# Mutating a minibinder against Saccharospirillum VasD

The surface covered by the starting binder has two parts: a hydrophobic helix near the target's N terminus, and a loop near its C terminus, along with a lysine on the preceding strand. The target is VasD, a type VI secretion system protein from Saccharospirillum, and the binder has 90 residues.

Target sequence: MLIKKQLKIGLTLLCAVLLGACSTPQLNFRVQASDTLNADENGNTYAVLLRVYQLSDTDLFEQSAYEDLWKADTQILASSLVSVHEFTIEPSLSKTIEVEKEEGARYAGIVAFFRSHEGNWKAYRKINHGLIPASTQMSLTVSGSDIDLQYR

Starting binder: SEEEEMREKFVEWVDENREDIVKEFPEFKGIESDDIFNDVLYIVYKYSKKLGMSYLDVLYLFAEIEDPKYKFYVVVSRLFLQFLEYLASQ

Backbone model:
Amino acid sequence: MLIKKQLKIGLTLLCAVLLGACSTPQLNFRVQASDTLNADENGNTYAVLLRVYQLSDTDLFEQSAYEDLWKADTQILASSLVSVHEFTIEPSLSKTIEVEKEEGARYAGIVAFFRSHEGNWKAYRKINHGLIPASTQMSLTVSGSDIDLQYR
Amino acid sequence: SEEEEMREKFVEWVDENREDIVKEFPEFKGIESDDIFNDVLYIVYKYSKKLGMSYLDVLYLFAEIEDPKYKFYVVVSRLFLQFLEYLASQ
Repeated sequence: MLIKKQLKIGLTLLCAVLLGACSTPQLNFRVQASDTLNADENGNTYAVLLRVYQLSDTDLFEQSAYEDLWKADTQILASSLVSVHEFTIEPSLSKTIEVEKEEGARYAGIVAFFRSHEGNWKAYRKINHGLIPASTQMSLTVSGSDIDLQYR
Repeated sequence: SEEEEMREKFVEWVDENREDIVKEFPEFKGIESDDIFNDVLYIVYKYSKKLGMSYLDVLYLFAEIEDPKYKFYVVVSRLFLQFLEYLASQ
């Protein structure tokens, strides 16, 4: 009994120290862009506008067309839209992007507005939505006119 | 894998006992069973590495904390310990 009490006190103090830094959960994207990003017919490469959506549901996002999201994403995504963040991705970029996870968000939806939208220009993944305010770690590869979104 | 097997058993057990679990732990109301398992993984992966402790020892550590600041870590750990006792009884 005494040893268990002393162990509990020591472990409680240790946990308090280890948990003392408060942070808001993040969506973390390790972004890697190819050197042939968003190329035209002449081989010129261009930056791409990337939108990161936080969504409560994916039905509207899955059904959305490229032009509709470009022009009117707030109206199209409606009540499923929790937040939107924009980034410019340069060719050959290797960078970590973080956004604060918003309350009510269950998914991250990624849209890359390539010159050509014949490829995989949008993707989504479920994000942490349990009791623990834990960040979600993801990798985003942006190459040619395609994105690939995976957990890491 | 062992992790995926454990996940499937945990999710099934929680879903089959949801009413009793939420009665004891109201915090899990509206939380998907798979998301609770992800909370368990977060706790054990992070703190086993950080503290140099086994997964089981990490769960016992958090289950014993009485400070309400850590309430979510406590209830997740206690639930998973109950699940491990259930598995041992099979």

All structures are models, and every gain, loss or neutral effect described here is calculated rather than measured. Mutations always refer to the binder, and each step is compared with the running best, initially the starting design.

## 1. I31V and D39Y

With I31V and D39Y, the design is a far poorer predicted binder. Beforehand, binder I31 touches target L131, while binder D39 lies against target G130 and I132 and hydrogen-bonds to the backbone of L131 and I132. The variant cannot be placed reliably on the target. A bulky tyrosine probably cannot reproduce the aspartate's backbone bonds, although the shorter valine may also contribute. Neither mutation is kept.

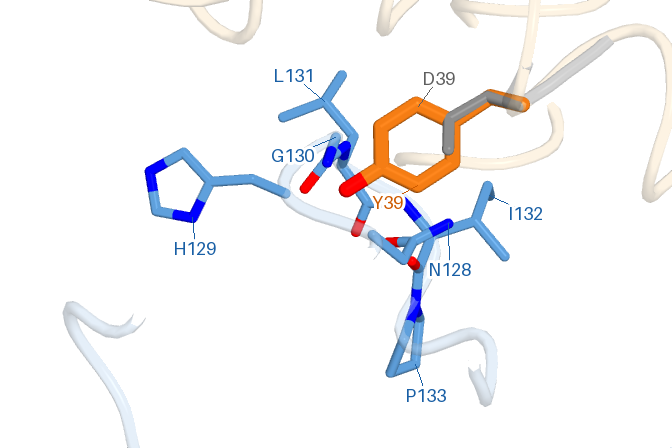
D39Y, overlaid on the earlier pose beside target N128 to P133, with the old side chain gray, the new one orange and target residues blue. In every panel, a dashed line is a polar contact in that particular model; the description keeps to bonds found in a majority of the models.

## 2. D39E and L51I

The modelled interface deteriorates sharply with D39E and L51I, leaving no dependable binding arrangement. Glutamate keeps the charge of D39 but reaches farther, which may misalign it with the target loop's backbone. Isoleucine also reshapes binder position 51, where leucine met target L18, so the cause is not isolated. The starting design stands.

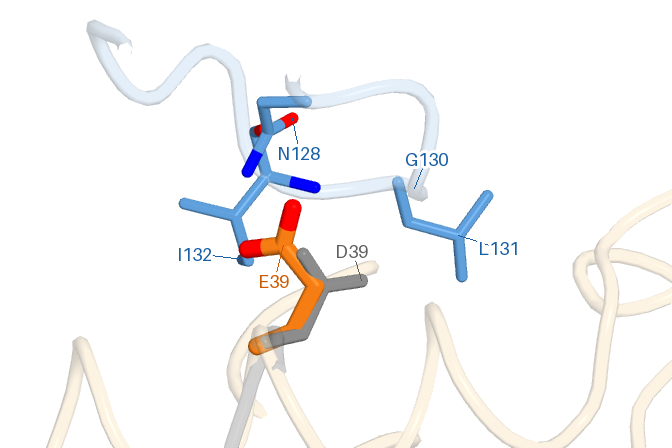
D39E, overlaid on the earlier pose, with target N128, G130, L131 and I132.

## 3. F72K

F72K gives a better predicted binder. Like the phenylalanine in the binder's fourth helix, the lysine contacts target L131, plausibly through its hydrocarbon stem while its charged tip stays solvated. Binder D39 and V76 gain contact with L131, binder I31 shifts from L131 to G130, and binder E32 loses its salt bridge to target K126. The flexible side chain may let the target loop settle more comfortably. This variant becomes the running best.

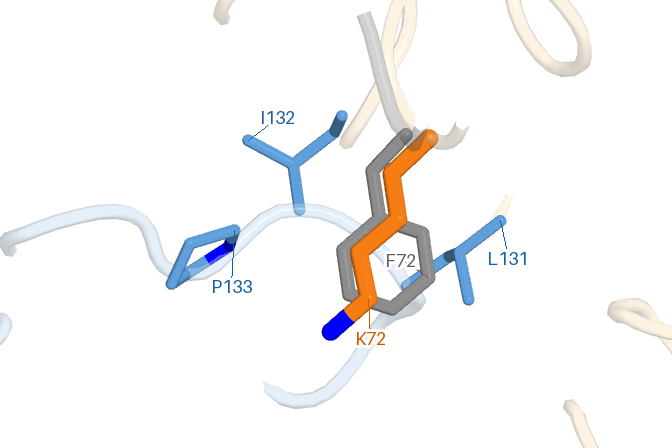
F72K with target L131, I132 and P133.

## 4. S54G

S54G leaves predicted binding essentially unchanged. Neither serine nor glycine at this binder loop position makes lasting contact with the target, consistent with the neutral result. The serine is retained.

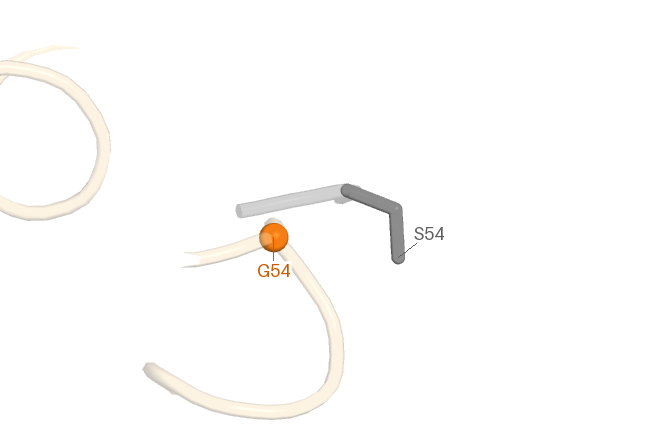
S54G, with no target residue near enough to be drawn.

## 5. Y47H and E66Y

The variant carrying Y47H and E66Y is expected to be a weaker binder. Binder position 47 still meets target L18, but histidine is smaller and more polar than tyrosine and may cover the leucine less well. Binder position 66 stays off the target with either side chain, though an indirect effect is possible. Both mutations are discarded.

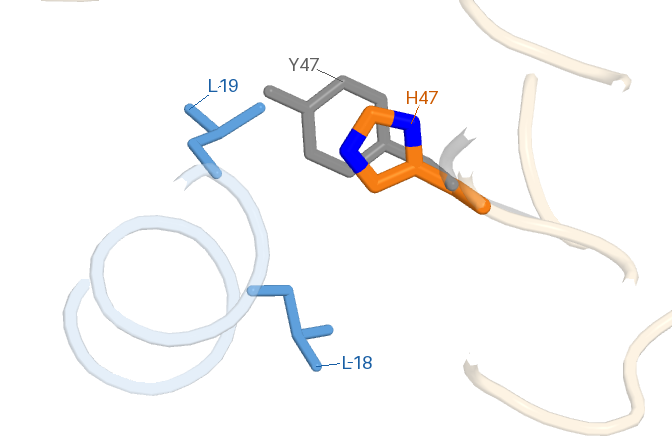
Y47H with target L18 and L19.

## 6. D34N and Y70F

Combining D34N with Y70F produces a poorer predicted binder. In the running best, binder D34 forms a salt bridge with target K126, whereas the neutral asparagine has no persistent partner. At binder position 70, phenylalanine rests against target C15 and L19, which tyrosine only grazed. The lost charge pair may outweigh that added hydrophobic contact, and the pair is dropped.

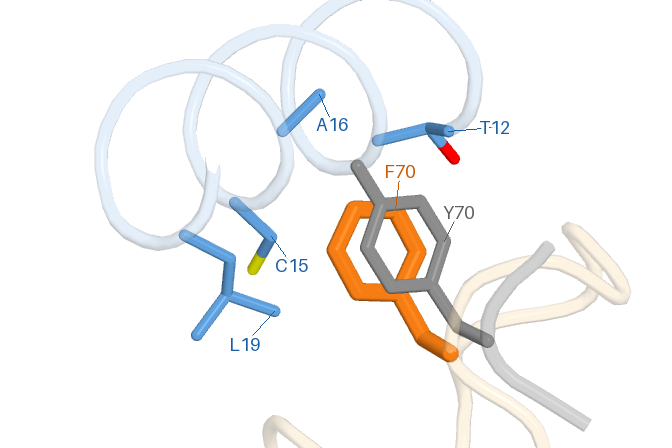
Y70F with target T12, C15, A16 and L19.

## 7. D39I and Y42V

D39I with Y42V is expected to bind far more weakly, and the position of the binder becomes uncertain. Isoleucine has no side-chain atoms that could take over the hydrogen bonds from binder D39 to the target backbone. Valine offers much less surface than binder Y42, which covered target I132 and A134. Either loss could loosen the hold on the loop, and neither mutation is retained.

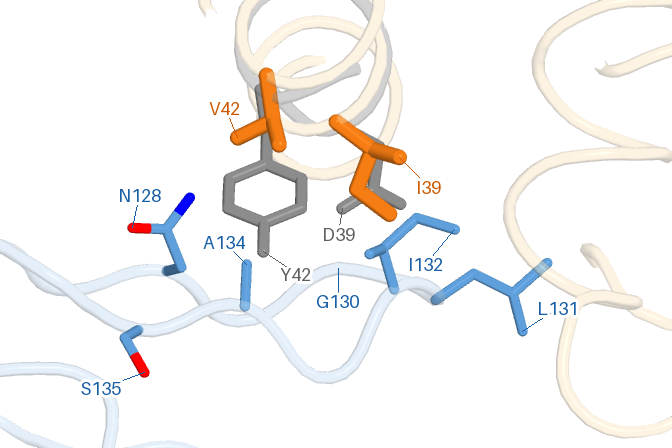
D39I and Y42V, overlaid on the earlier pose, with target N128, G130 to I132, A134 and S135.

## 8. E27D and D34Y

After E27D and D34Y, the modelled interface deteriorates. Binder position 27 keeps its contact with target L131 despite being shortened. Binder Y34 lies against target K126 but cannot form the former salt bridge. Together with step 6, this suggests that the charge helps in this version of the interface, though neither step changes D34 alone. The running best is unchanged.

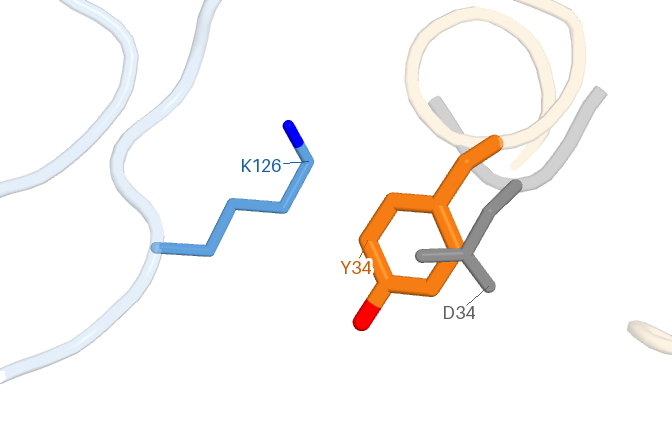
D34Y with target K126.

## 9. F28H and V76R

F28H and V76R make a much poorer predicted binder, with no well-defined placement on the target. Binder F28 originally contacts target L131, and binder V76 contacts both L131 and I132. Putting a polar ring and a long, charged side chain against these greasy residues probably disrupts their burial. Both mutations are set aside.

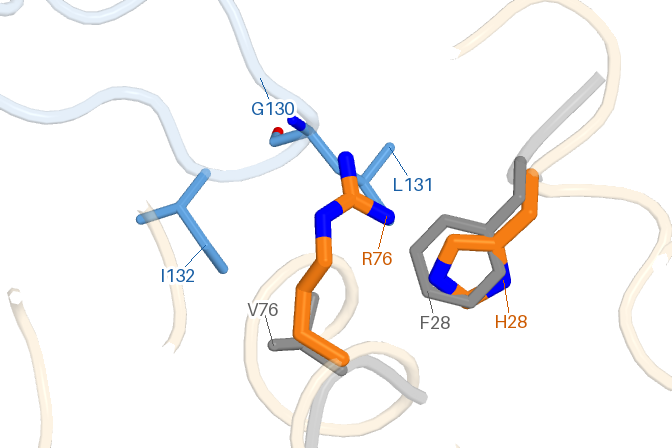
V76R and F28H, overlaid on the earlier pose, with target G130, L131 and I132.

## 10. N38L and Y45K

With N38L and Y45K, the modelled interface improves greatly. Binder N38 only brushed target N128. The leucine nestles against target K126, N128 and Y151, with a backbone hydrogen bond to N128. Binder K45 reaches target R152, whereas the tyrosine had no regular partner; as both are positive, this is not a salt bridge.

Nearby, binder E32 regains its salt bridge to K126, D34 trades its own for a simple contact, and D35 gains a hydrogen bond to the backbone of target H129. Binder E32 and D35 both give up salt bridges to target R106. Extending the interface onto the strand bearing Y151 may explain the gain, but neither mutation can be credited alone. Both enter the running best.

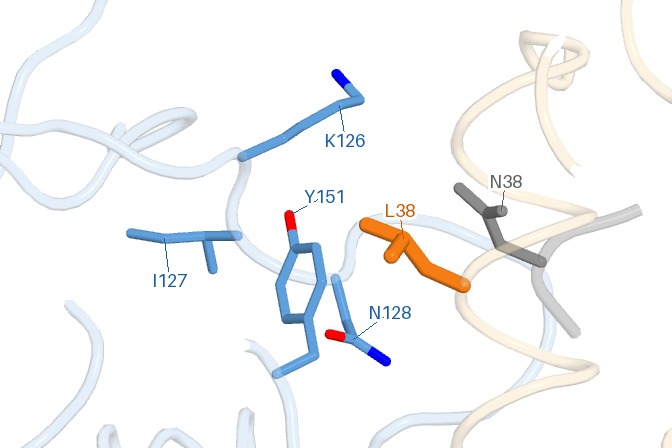
N38L with target K126, I127, N128 and Y151.

## 11. E32Q and D39Y

The design with E32Q and D39Y is expected to be a much weaker binder, and its modelled placement is unreliable. Glutamine lacks the charge that paired binder E32 with target K126, and tyrosine again displaces the aspartate that bonds to the target loop. The broader interface from step 10 does not appear to compensate, so neither mutation is adopted.

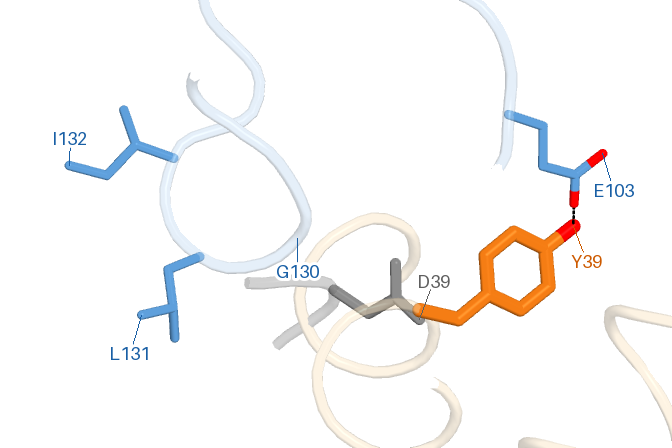
D39Y with target E103, G130, L131 and I132.

## 12. K69S and A88K

Predicted binding stays about level with K69S and A88K. Binder K69 has only a glancing contact with target L19, which serine loses, and binder position 88 is off the interface before and after. Little seems to depend on either side chain, and the running best stays.

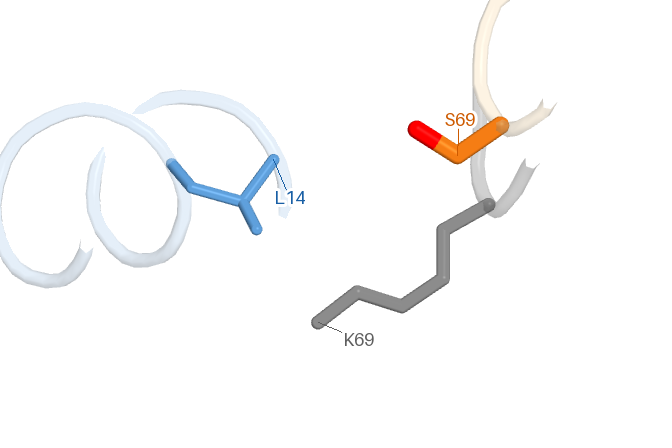
K69S with target L14.

## 13. D35N and K45E

A far poorer predicted binder results from D35N and K45E, with no trustworthy model of the complex. Binder D35 had formed a salt bridge with target K126, bonded to the H129 backbone and touched H129 and G130. Glutamate at binder position 45 might seem a natural partner for target R152, yet the pair brings no benefit. Neutralizing D35 is a plausible cause, although the lysine's contact may matter too. Both mutations are discarded.

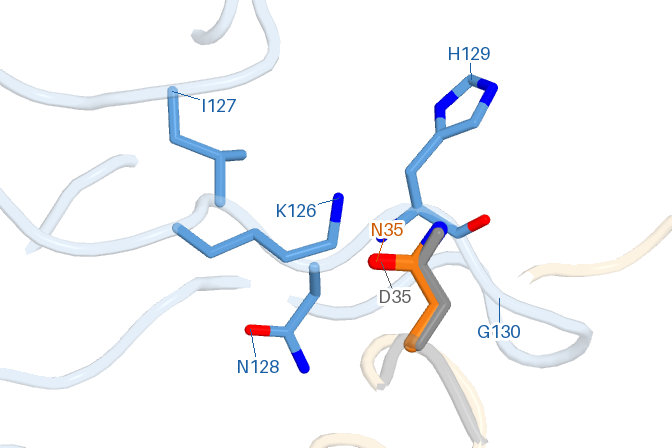
D35N, overlaid on the earlier pose, with target K126 to G130.

## 14. V14L and E66K

V14L and E66K yield a better predicted binder. Neither binder position engages the target consistently, before or after, so the contacts do not explain the gain. Leucine might stabilize the binder's first helix, or the charge reversal might alter the loop containing position 66. Both are carried into the running best.

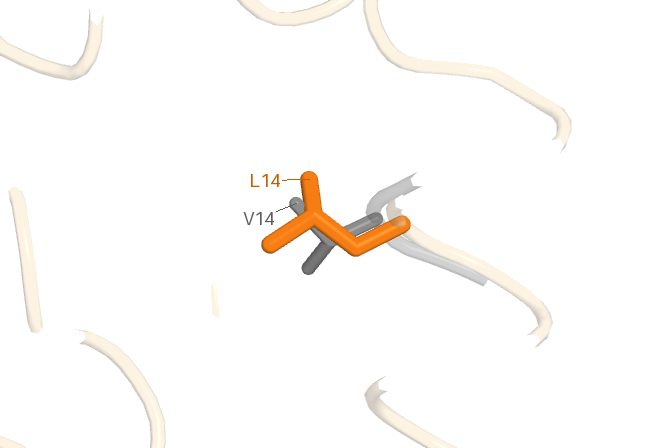
Binder V14L, with no target residue within drawing range.

## 15. I43Q

I43Q makes the modelled interface deteriorate severely. Glutamine still touches target I132, and binder V76 gains contact there, but a polar amide is probably a poor substitute for isoleucine against this hydrophobic side chain. The effect spreads: binder D34 and L38 lose contact with target K126, and L38 loses its backbone hydrogen bond to N128. The isoleucine is retained.

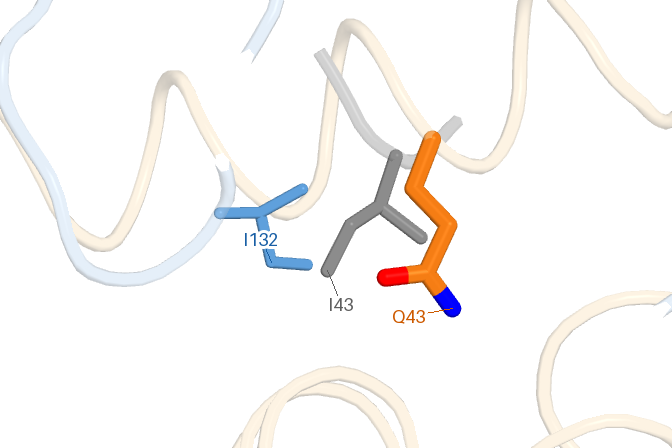
I43Q with target I132.

## The final design

The best design overall comes from step 14 and carries V14L, N38L, Y45K, E66K and F72K. It is a far better predicted binder than the start, and its interface is modelled with confidence.

Final binder: SEEEEMREKFVEWLDENREDIVKEFPEFKGIESDDIFLDVLYIVKKYSKKLGMSYLDVLYLFAEIKDPKYKKYVVVSRLFLQFLEYLASQ

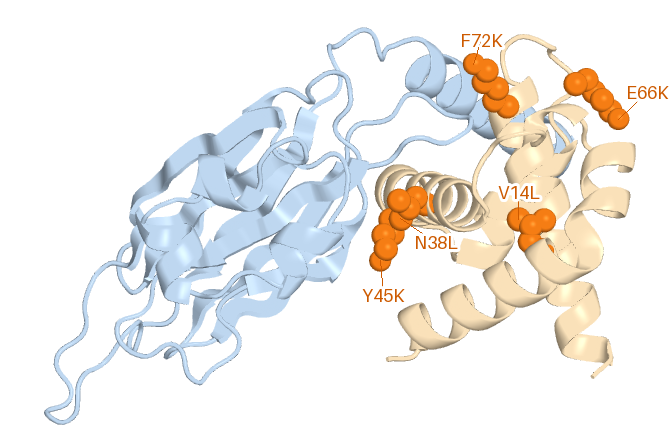
The final complex, with the target pale blue, the binder pale orange and side chains that differ from the start shown as orange spheres.

## What the predictions favor

At the target's L131–I132 loop, the predictions favor an aspartate at binder position 39 for backbone hydrogen bonding, surrounded by hydrophobic F28, Y42, I43 and V76. Every replacement of D39 accompanies a large predicted loss, though always alongside a second mutation. Single mutations support isoleucine over glutamine at position 43, and lysine over phenylalanine at 72.

Target K126 appears to suit acidic partners, with binder E32 and D35 forming the final salt bridges and D34 alongside. Binder L38 and K45, favored as a pair, extend coverage to target Y151 and R152. The target's N-terminal helix meets nonpolar and aromatic side chains, including binder Y47, L61, F62, I65 and Y70. Binder K49 sits near the like charges of target R30 and R152, an untested possible liability.

The predictions argue against replacing D39, even with glutamate, neutralizing the acids facing K126, or putting polar side chains in place of the hydrophobic residues at binder positions 28, 43 and 76.